# Shaping a minibinder against a streptococcal DUF3990 protein

The starting design is a 68-residue minibinder with two helices, a long loop and a short strand. Its second helix lies across the target, a DUF3990 domain-containing protein from Streptococcus, while the loop reaches along an aromatic-rich surface. All structures and binding outcomes here come from computed models, not measurements.

Target: MIKYQCYHGTGESNSKQIQSSKEFKFTYRSNHWLGQGVYFFINDYDKAEWWAKHNRPNKATSPVVLKCEVELKNSELLDLNTERDLIKLDDFAIDFFESLKREKITIKFKDIHEKNCKVIDMFLKENKGYKAVHRTFNSTKTSLKENGAGFNLLSDQLCIIDQSVIPFEDIELIRLVHEGGKIC

Starting binder: LIAQIEKILSDPNLSPRVRRRLEVMLEEAKKIERDYLARRAGADVPDNPSPGADDDDGLPGMTITQEN

Co-folded model of the target and the binder:
């Protein structure tokens, strides 16, 4: 069993809808590199808070962070931080693109993000046992300050494909008092 | 991408395995386009986008999937 402390930045109105419906609604996007699903930050409250304050598509309500512990069997997790699971995905991609070559088919993608998104979506459709996908990304948006410690910021992300693993009854809503958000 | 896949799928000689995979790709591409057009039209669509995505317009996010 694998346990992740997960943080999701959103708005207060959306958080109420999530709790009442017991579903995180999402839209399909071409830049969902870990698959089409619900994205969480692992162990990184500050990143989820930043998302809730600055990068949410709908800012009509106050920012909140949803915290929960997601528990997964080893067989339910595609962990792209491991060489084993990365090779599985890579082998799938190679097989697919070689089969296109054999048929003399060429497909042009808009960019690498669209290509990677389509590959993982197909992989997950053929490998239906996975309920979540994990990868740690290097963030190019971090500003390393002059004379800083020299480490790049990481973004450790979990995409939940099957929401049955989300403990909706145990989701903690974090707002003003606990997160150091200013009470103005 | 949709038009490309639809043209390829019109070939009756396409191997069944490649056909099935391209049908999955097409279905997902159509859902992405549907949701993109809805957002562009200002529809009130529930949205919990990837934290690594900066913008629906394909601008780079705070994440890079190329060699780390």
């Amino acid at each position: 069993m694998i346990k992740y402390q997960c943080y999701h930045g959103t708005g207060e109105s959306n958080s109420k809808q999530i709790q009442s419906s017991k579903e995180f609604k999402f839209t399909y996007r071409s830049n969902h590199w870990l698959g089409q699903g619900v994205y969480f930050f692992i162990n990184d409250y500050d990143k989820a808070e930043w998302w809730a304050k600055h990068n949410r598509p709908n800012k009509a309500t106050s920012p909140v962070v949803l915290k929960c512990e997601v528990e997964l069997k080893n067989s339910e997790l595609l962990d792209l931080n491991t060489e084993r699971d990365l090779i599985k995905l890579d082998d799938f991609a190679i097989d697919f693109f070689e089969s296109l070559k054999r048929e003399k088919i060429t497909i042009k993608f808009k960019d690498i993000h669209e290509k990677n998104c389509k590959v993982i979506d197909m992989f997950l459709k053929e490998n239906k046992g996975y309920k979540a996908v994990h990868r740690t990304f290097n963030s190019t948006k971090t500003s390393l300050k002059e004379n800083g410690a020299g480490f790049n910021l990481l973004s450790d992300q979990l995409c939940i494909i099957d929401q049955s693993v989300i403990p909706f009854e145990d989701i903690e809503l974090i707002r003003l008092v606990h997160e150091g958000g200013k009470i103005c | 991408l949709i038009a490309q896949i639809e043209k390829i799928l019109s070939d009756p000689n396409l191997s069944p395995r490649v056909r099935r995979r391209l049908e999955v790709m097409l279905e997902e591409a159509k859902k992405i386009e549907r949701d993109y057009l809805a957002r562009r039209a200002g529809a009130d669509v529930p949205d919990n986008p990837s934290p690594g995505a900066d913008d629906d317009d394909g601008l780079p996010g705070m994440t890079i999937t190329q060699e780390n």

Every change is made to the binder, and each variant is compared with the current lead, the best design so far.

## The second helix and the loop beyond it

Binder E28 rests on the target's own residue 28, a tyrosine, and forms a salt bridge with target K125 but lies near acidic D121. Would E28Y strengthen the grip? Yes, predicted binding improves, and this becomes the current lead. The new ring packs against target Y28, Q36 and D121, and binder E27 takes over the salt bridge as the pose shifts. Added packing and less repulsion probably both help.

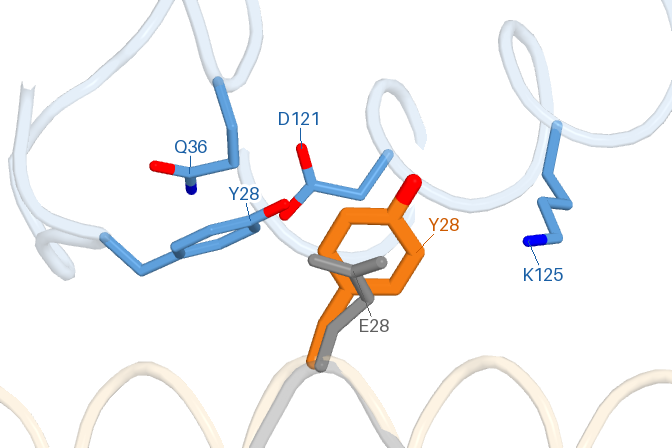
E28Y near target Y28, Q36, D121 and K125, with the old side chain gray, the new one orange and target residues blue. Dashes in these pictures mark polar contacts in a single prediction; a bond that most other predictions lack is treated as absent in the text.

Binder I32 contacts target Y28, R29 and S30, and binder D47 touches target P57. Is binding enhanced by I32Y+D47M? No, it is predicted to diminish. The pose moves, the new tyrosine misses target Y28, and the methionine finds no steady partner. Either change could be responsible.

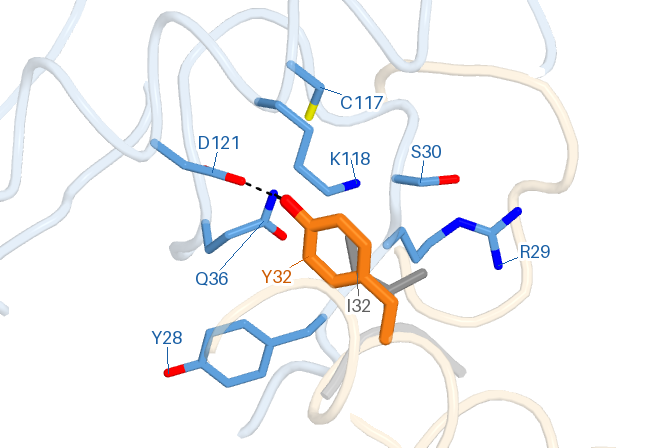
I32Y beside target Y28, R29 and S30.

Binder Y28 sits against target Y28, Q36 and D121, while binder L59 grazes target R29. Should Y28E+L59F be avoided? Yes, modelled binding drops. The phenylalanine only brushes target T140, and the glutamate puts negative charge back beside target D121. That reversal of the earlier gain is the likelier cause, though it is not isolated here.

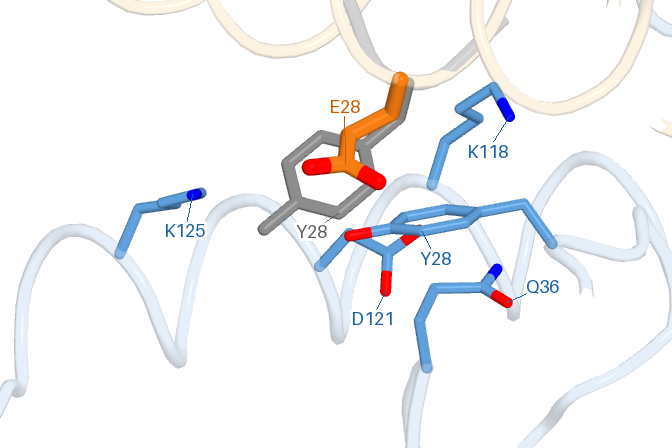
Y28E among target Y28, Q36, D121 and K125.

Binder G61 has no steady contact with the target. Does G61K weaken the interaction? No, the prediction is essentially unaffected, and the current lead stays. The pose shifts, but the lysine finds no lasting partner either.

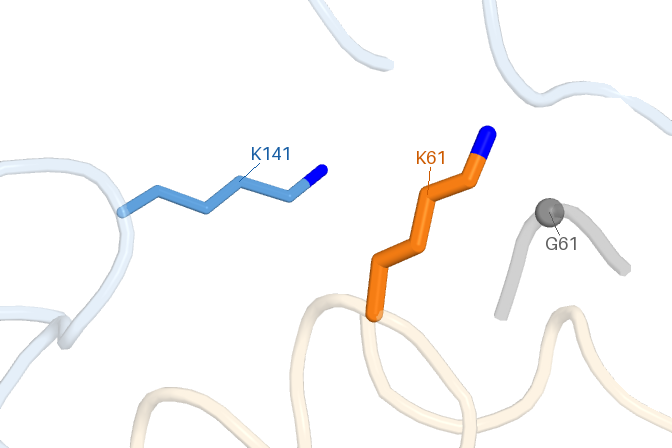
G61K near target K141, with the old binder laid onto the new pose.

Binder D35 touches target T27 and hydrogen-bonds to the backbone of target Y28, while binder S50 bonds to target N31. Does binding rise after D35Y+S50N? No, it is predicted to fall. The tyrosine packs on target T27 and Y28 and the asparagine on target Y39, but both hydrogen bonds disappear. The shifted pose also costs binder N48 its bonds to the target backbone. These losses may explain the decline, which cannot be assigned to one change.

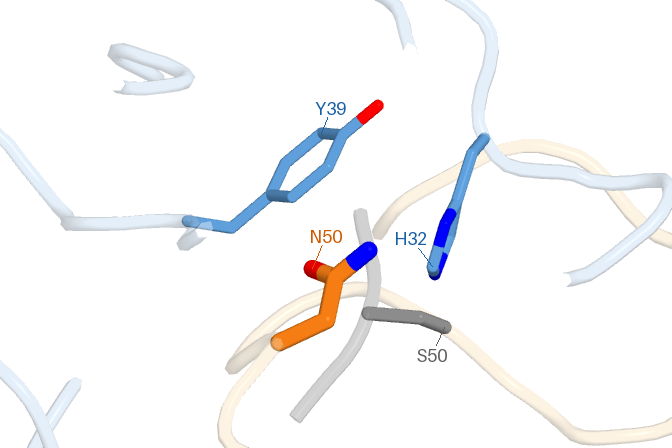
S50N near target H32 and Y39, with the old binder laid onto the new pose.

Binder R21 forms salt bridges with target D95 and E126 and lies against F96. Would R21Y give a firmer hold? Yes, computed binding strengthens, and the change is kept. The tyrosine packs on target F96 and M122, a nonpolar patch that seems to suit a ring better than a charge. The pose also adjusts: binder L1 and Q4 lose contacts, while binder M25 and M62 reach target I107.

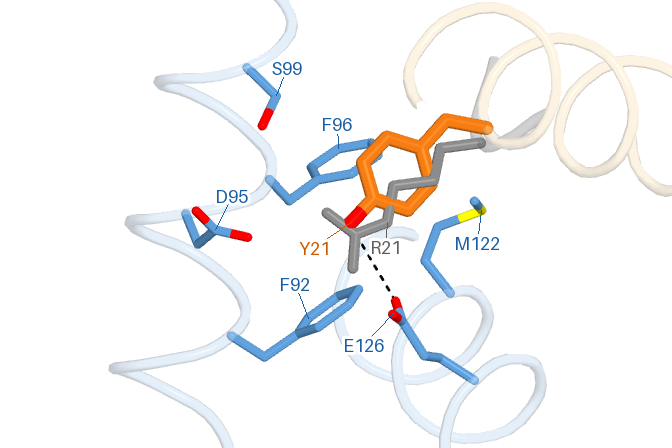
R21Y near target D95, F96, M122 and E126.

## Around the terminal strand

Binder M62 now packs on target I107, F109 and K118, with its backbone bonded to E114. Is binding enhanced by M62V? No, it is essentially unaltered in the model, so methionine stays. Valine keeps I107, F109 and the backbone bond, suggesting that a smaller nonpolar group suffices.

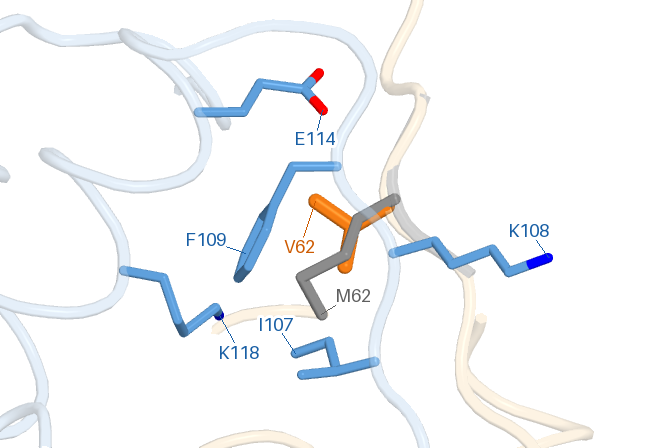
M62V beside target I107, F109, E114 and K118.

Binder E67 shares a backbone hydrogen bond with target K104. Should E67A be avoided? Not necessarily: it is predicted to be neutral, and the current lead stands. Alanine makes the same bond, which needs no particular side chain.

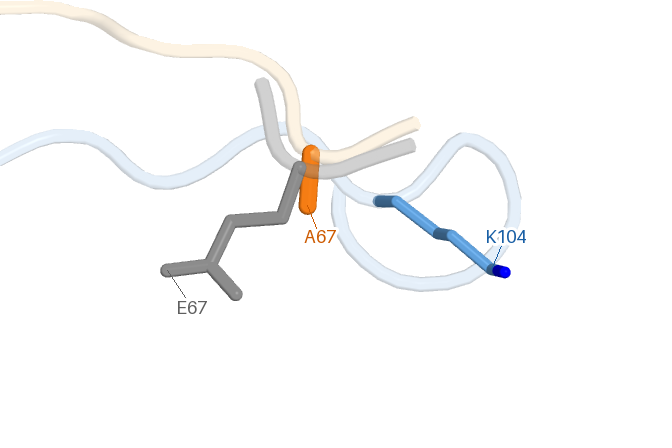
E67A next to target K104.

## Along the long loop

In the current lead, binder S50 only brushes target residues including H32 and Y39, and the backbone of binder G61 bonds to target E114. Does S50D+G61K weaken the interaction? No, the modelled interaction tightens, and both changes carry forward. The aspartate hydrogen-bonds to target H32 and packs on Y39, while the lysine keeps the backbone bond and touches target K110. Binder D47 also gains bonds to target H8 and N14. G61K alone was neutral, which points toward the aspartate, but that test used an earlier lead, so the credit remains uncertain.

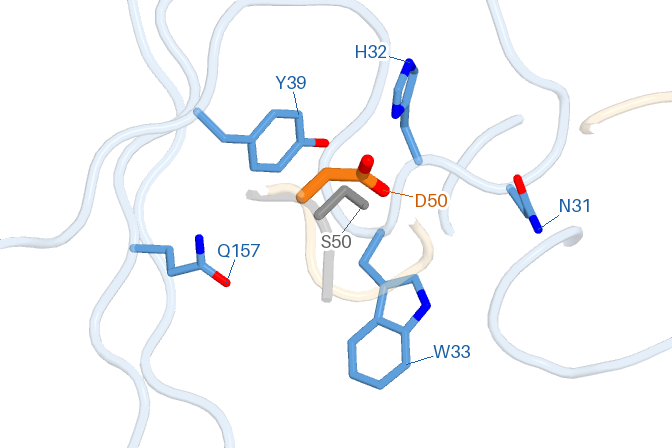
S50D among target N31, H32, W33, Y39 and Q157.

Binder N48 touches target F26 and hydrogen-bonds to the backbone of target G37 and Y39. Does binding rise after N48M? No, the prediction falls. Methionine packs against target H8, F24, K25, F26 and V38 but cannot replace the amide's bonds, and neighboring binder D47 loses hydrogen bonds too. Polar anchoring apparently matters more here than extra packing.

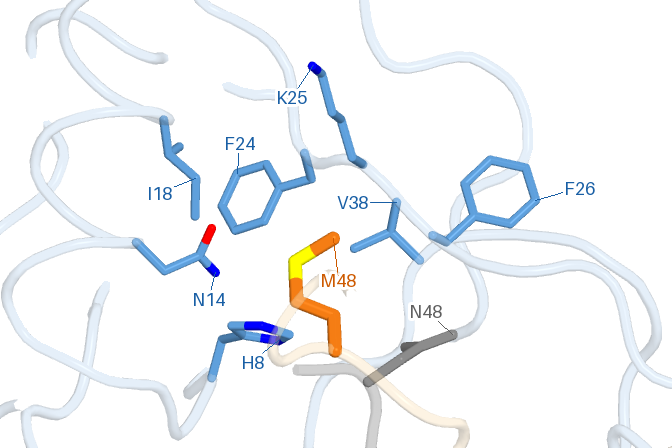
N48M surrounded by target H8, F24, K25, F26 and V38.

## Charges on the helix and nearby positions

Binder E27 forms a salt bridge with target K125, and binder D44 skims target N58. Would E27D+D44A strengthen the grip? No, expected binding stays roughly where it was, and neither change is kept. Both new residues lack steady contacts, so the salt bridge may be dispensable, although new bonds from the binder's loop to target S30 could offset its loss.

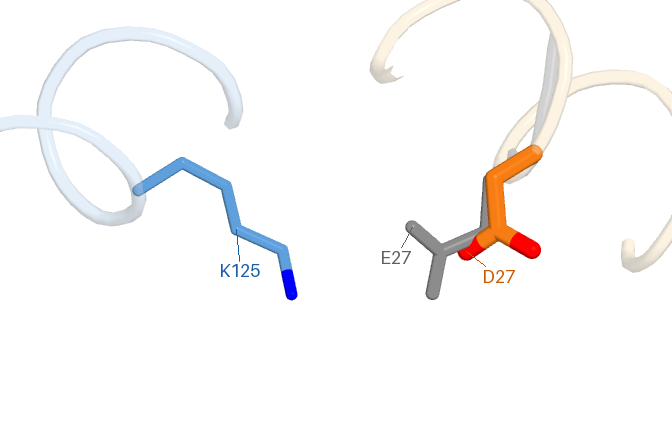
E27D near target K125.

Binder Y28 now packs against target K125 as well as target Y28, Q36 and D121. Is binding enhanced by Y28R? No, predicted binding is diminished. Arginine gains a salt bridge with target D121 but brings positive charge close to K125. Like glutamate before it, it satisfies one neighbor and probably repels the other, a conflict that uncharged tyrosine escapes.

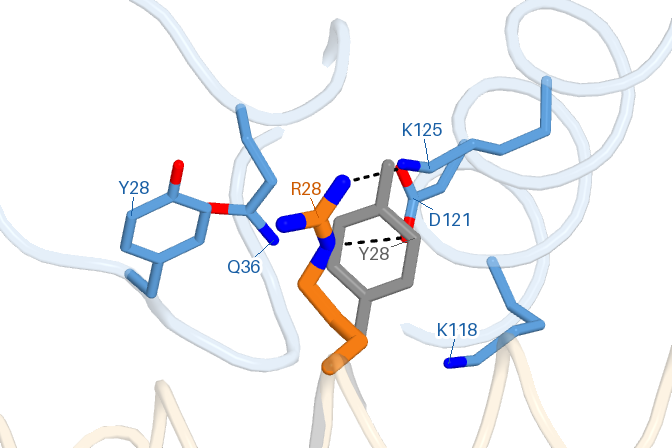
Y28R near target Y28, Q36, D121 and K125.

On the binder's strand, T63 pairs backbone to backbone with target K108. Should T63I be avoided? Not necessarily: the model finds it neutral, and threonine stays. The pairing survives, plausibly because both branched residues suit a strand.

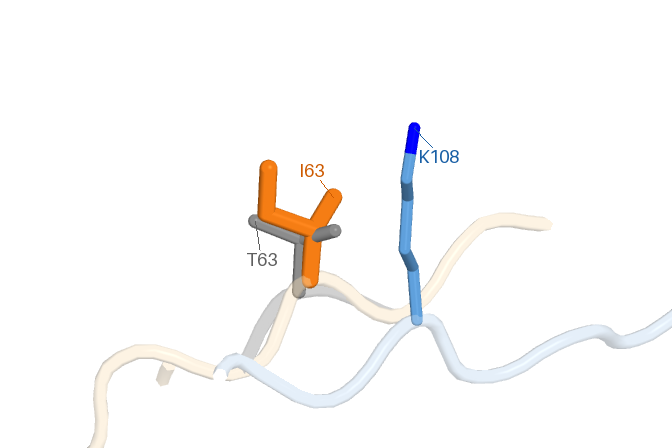
T63I beside target K108.

Binder R20 forms a salt bridge with target E126. Does R20K weaken the interaction? No, computed binding is essentially unaffected, and the current lead stands. Lysine makes no steady contact, suggesting that this bridge contributes little.

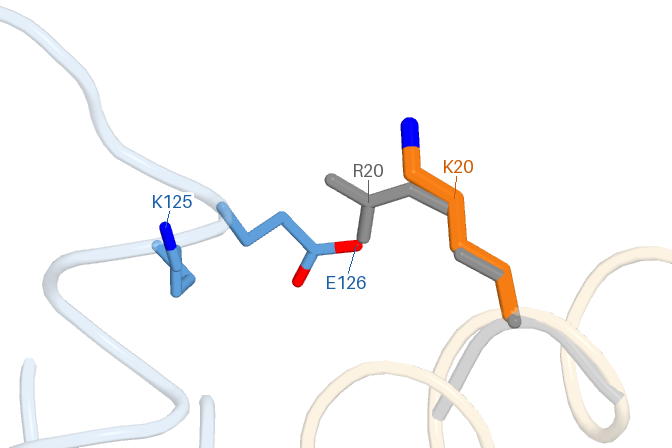
R20K near target K125 and E126.

R20I removes the charge from that same binder arginine, the partner of target E126. Does binding rise? No, the prediction stays flat, and arginine remains. Isoleucine makes no lasting contact, while binder R17 picks up a bridge to target E126. Position 20 appears tolerant.

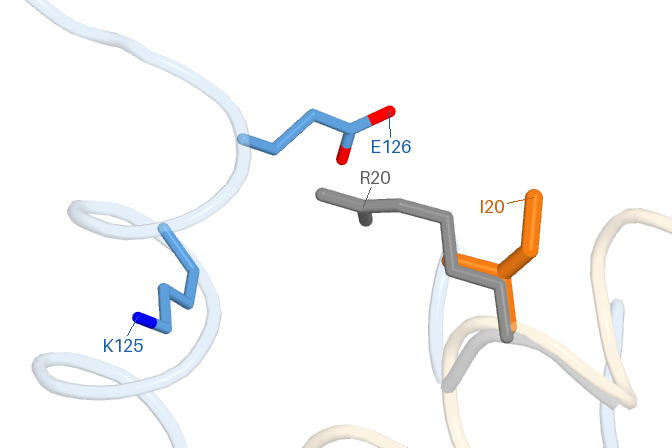
R20I near target K125 and E126.

## Where the loop meets the strand, and the start of the second helix

Binder M62 nestles against target I107, F109, E114 and K118. Would M62R strengthen the grip? No, predicted binding weakens sharply. Arginine holds no steady contact, and as the pose shifts, binder Y21, M25 and Y28 each lose a packing partner. Since valine is tolerated, the likely problem is placing a long, charged side chain against a largely nonpolar patch bordered by lysine.

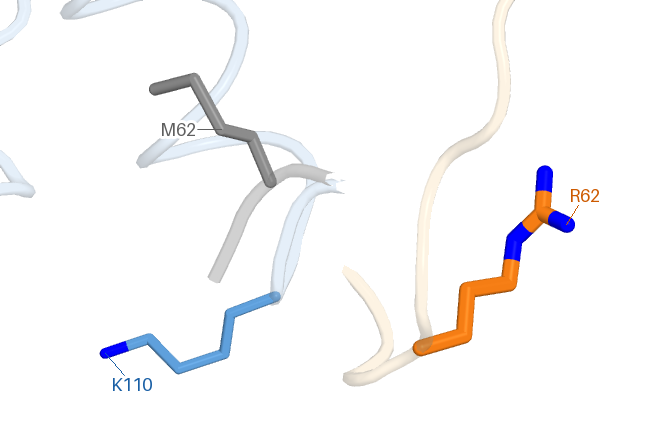
M62R near target K110, with the old binder laid onto the new pose.

Binder R17 forms a salt bridge with target D95. Is binding enhanced by R17H? No, modelled binding is essentially unaltered, and the change is left out. Histidine merely grazes target E126, so this bridge also seems expendable.

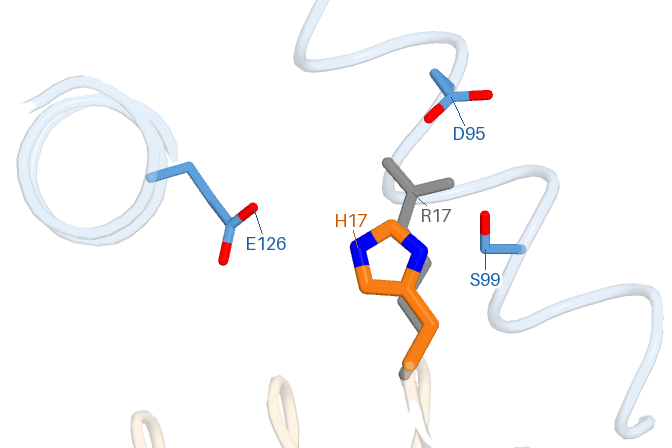
R17H near target D95, S99 and E126.

## The complete interface

The best design overall carries R21Y+E28Y+S50D+G61K. It is predicted to bind far better than the start, with a confidently modelled interface.

Final binder: LIAQIEKILSDPNLSPRVRRYLEVMLEYAKKIERDYLARRAGADVPDNPDPGADDDDGLPKMTITQEN

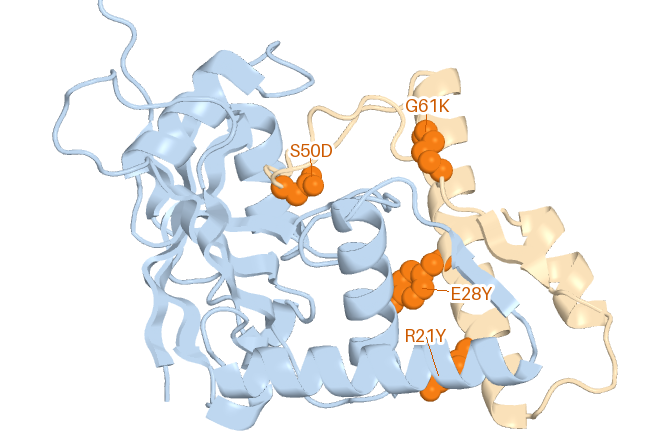
The final complex, with the target pale blue, the binder pale orange and side chains that differ from the start as orange spheres.

The predictions favor uncharged aromatic rings at two positions on the binder's second helix: Y21 against target F96 and M122, and Y28 against target Y28, between D121 and K125. They also favor a nonpolar side chain, methionine or valine, at binder position 62 against target I107 and F109.

In the loop, the models prefer polar anchors: binder N48 bonded to the backbone of target G37 and Y39, probably supported by binder D47 at target T10 and N14 and binder D50 at target H32. The terminal strand pairs through its backbone, leaving some side-chain freedom at binder positions 63 and 67. The salt bridges from binder positions 17, 20 and 27 each appear optional.

The predictions argue against either charge at binder position 28, against trading the hydrogen bonds of binder N48 for nonpolar bulk, and most strongly against arginine at binder position 62.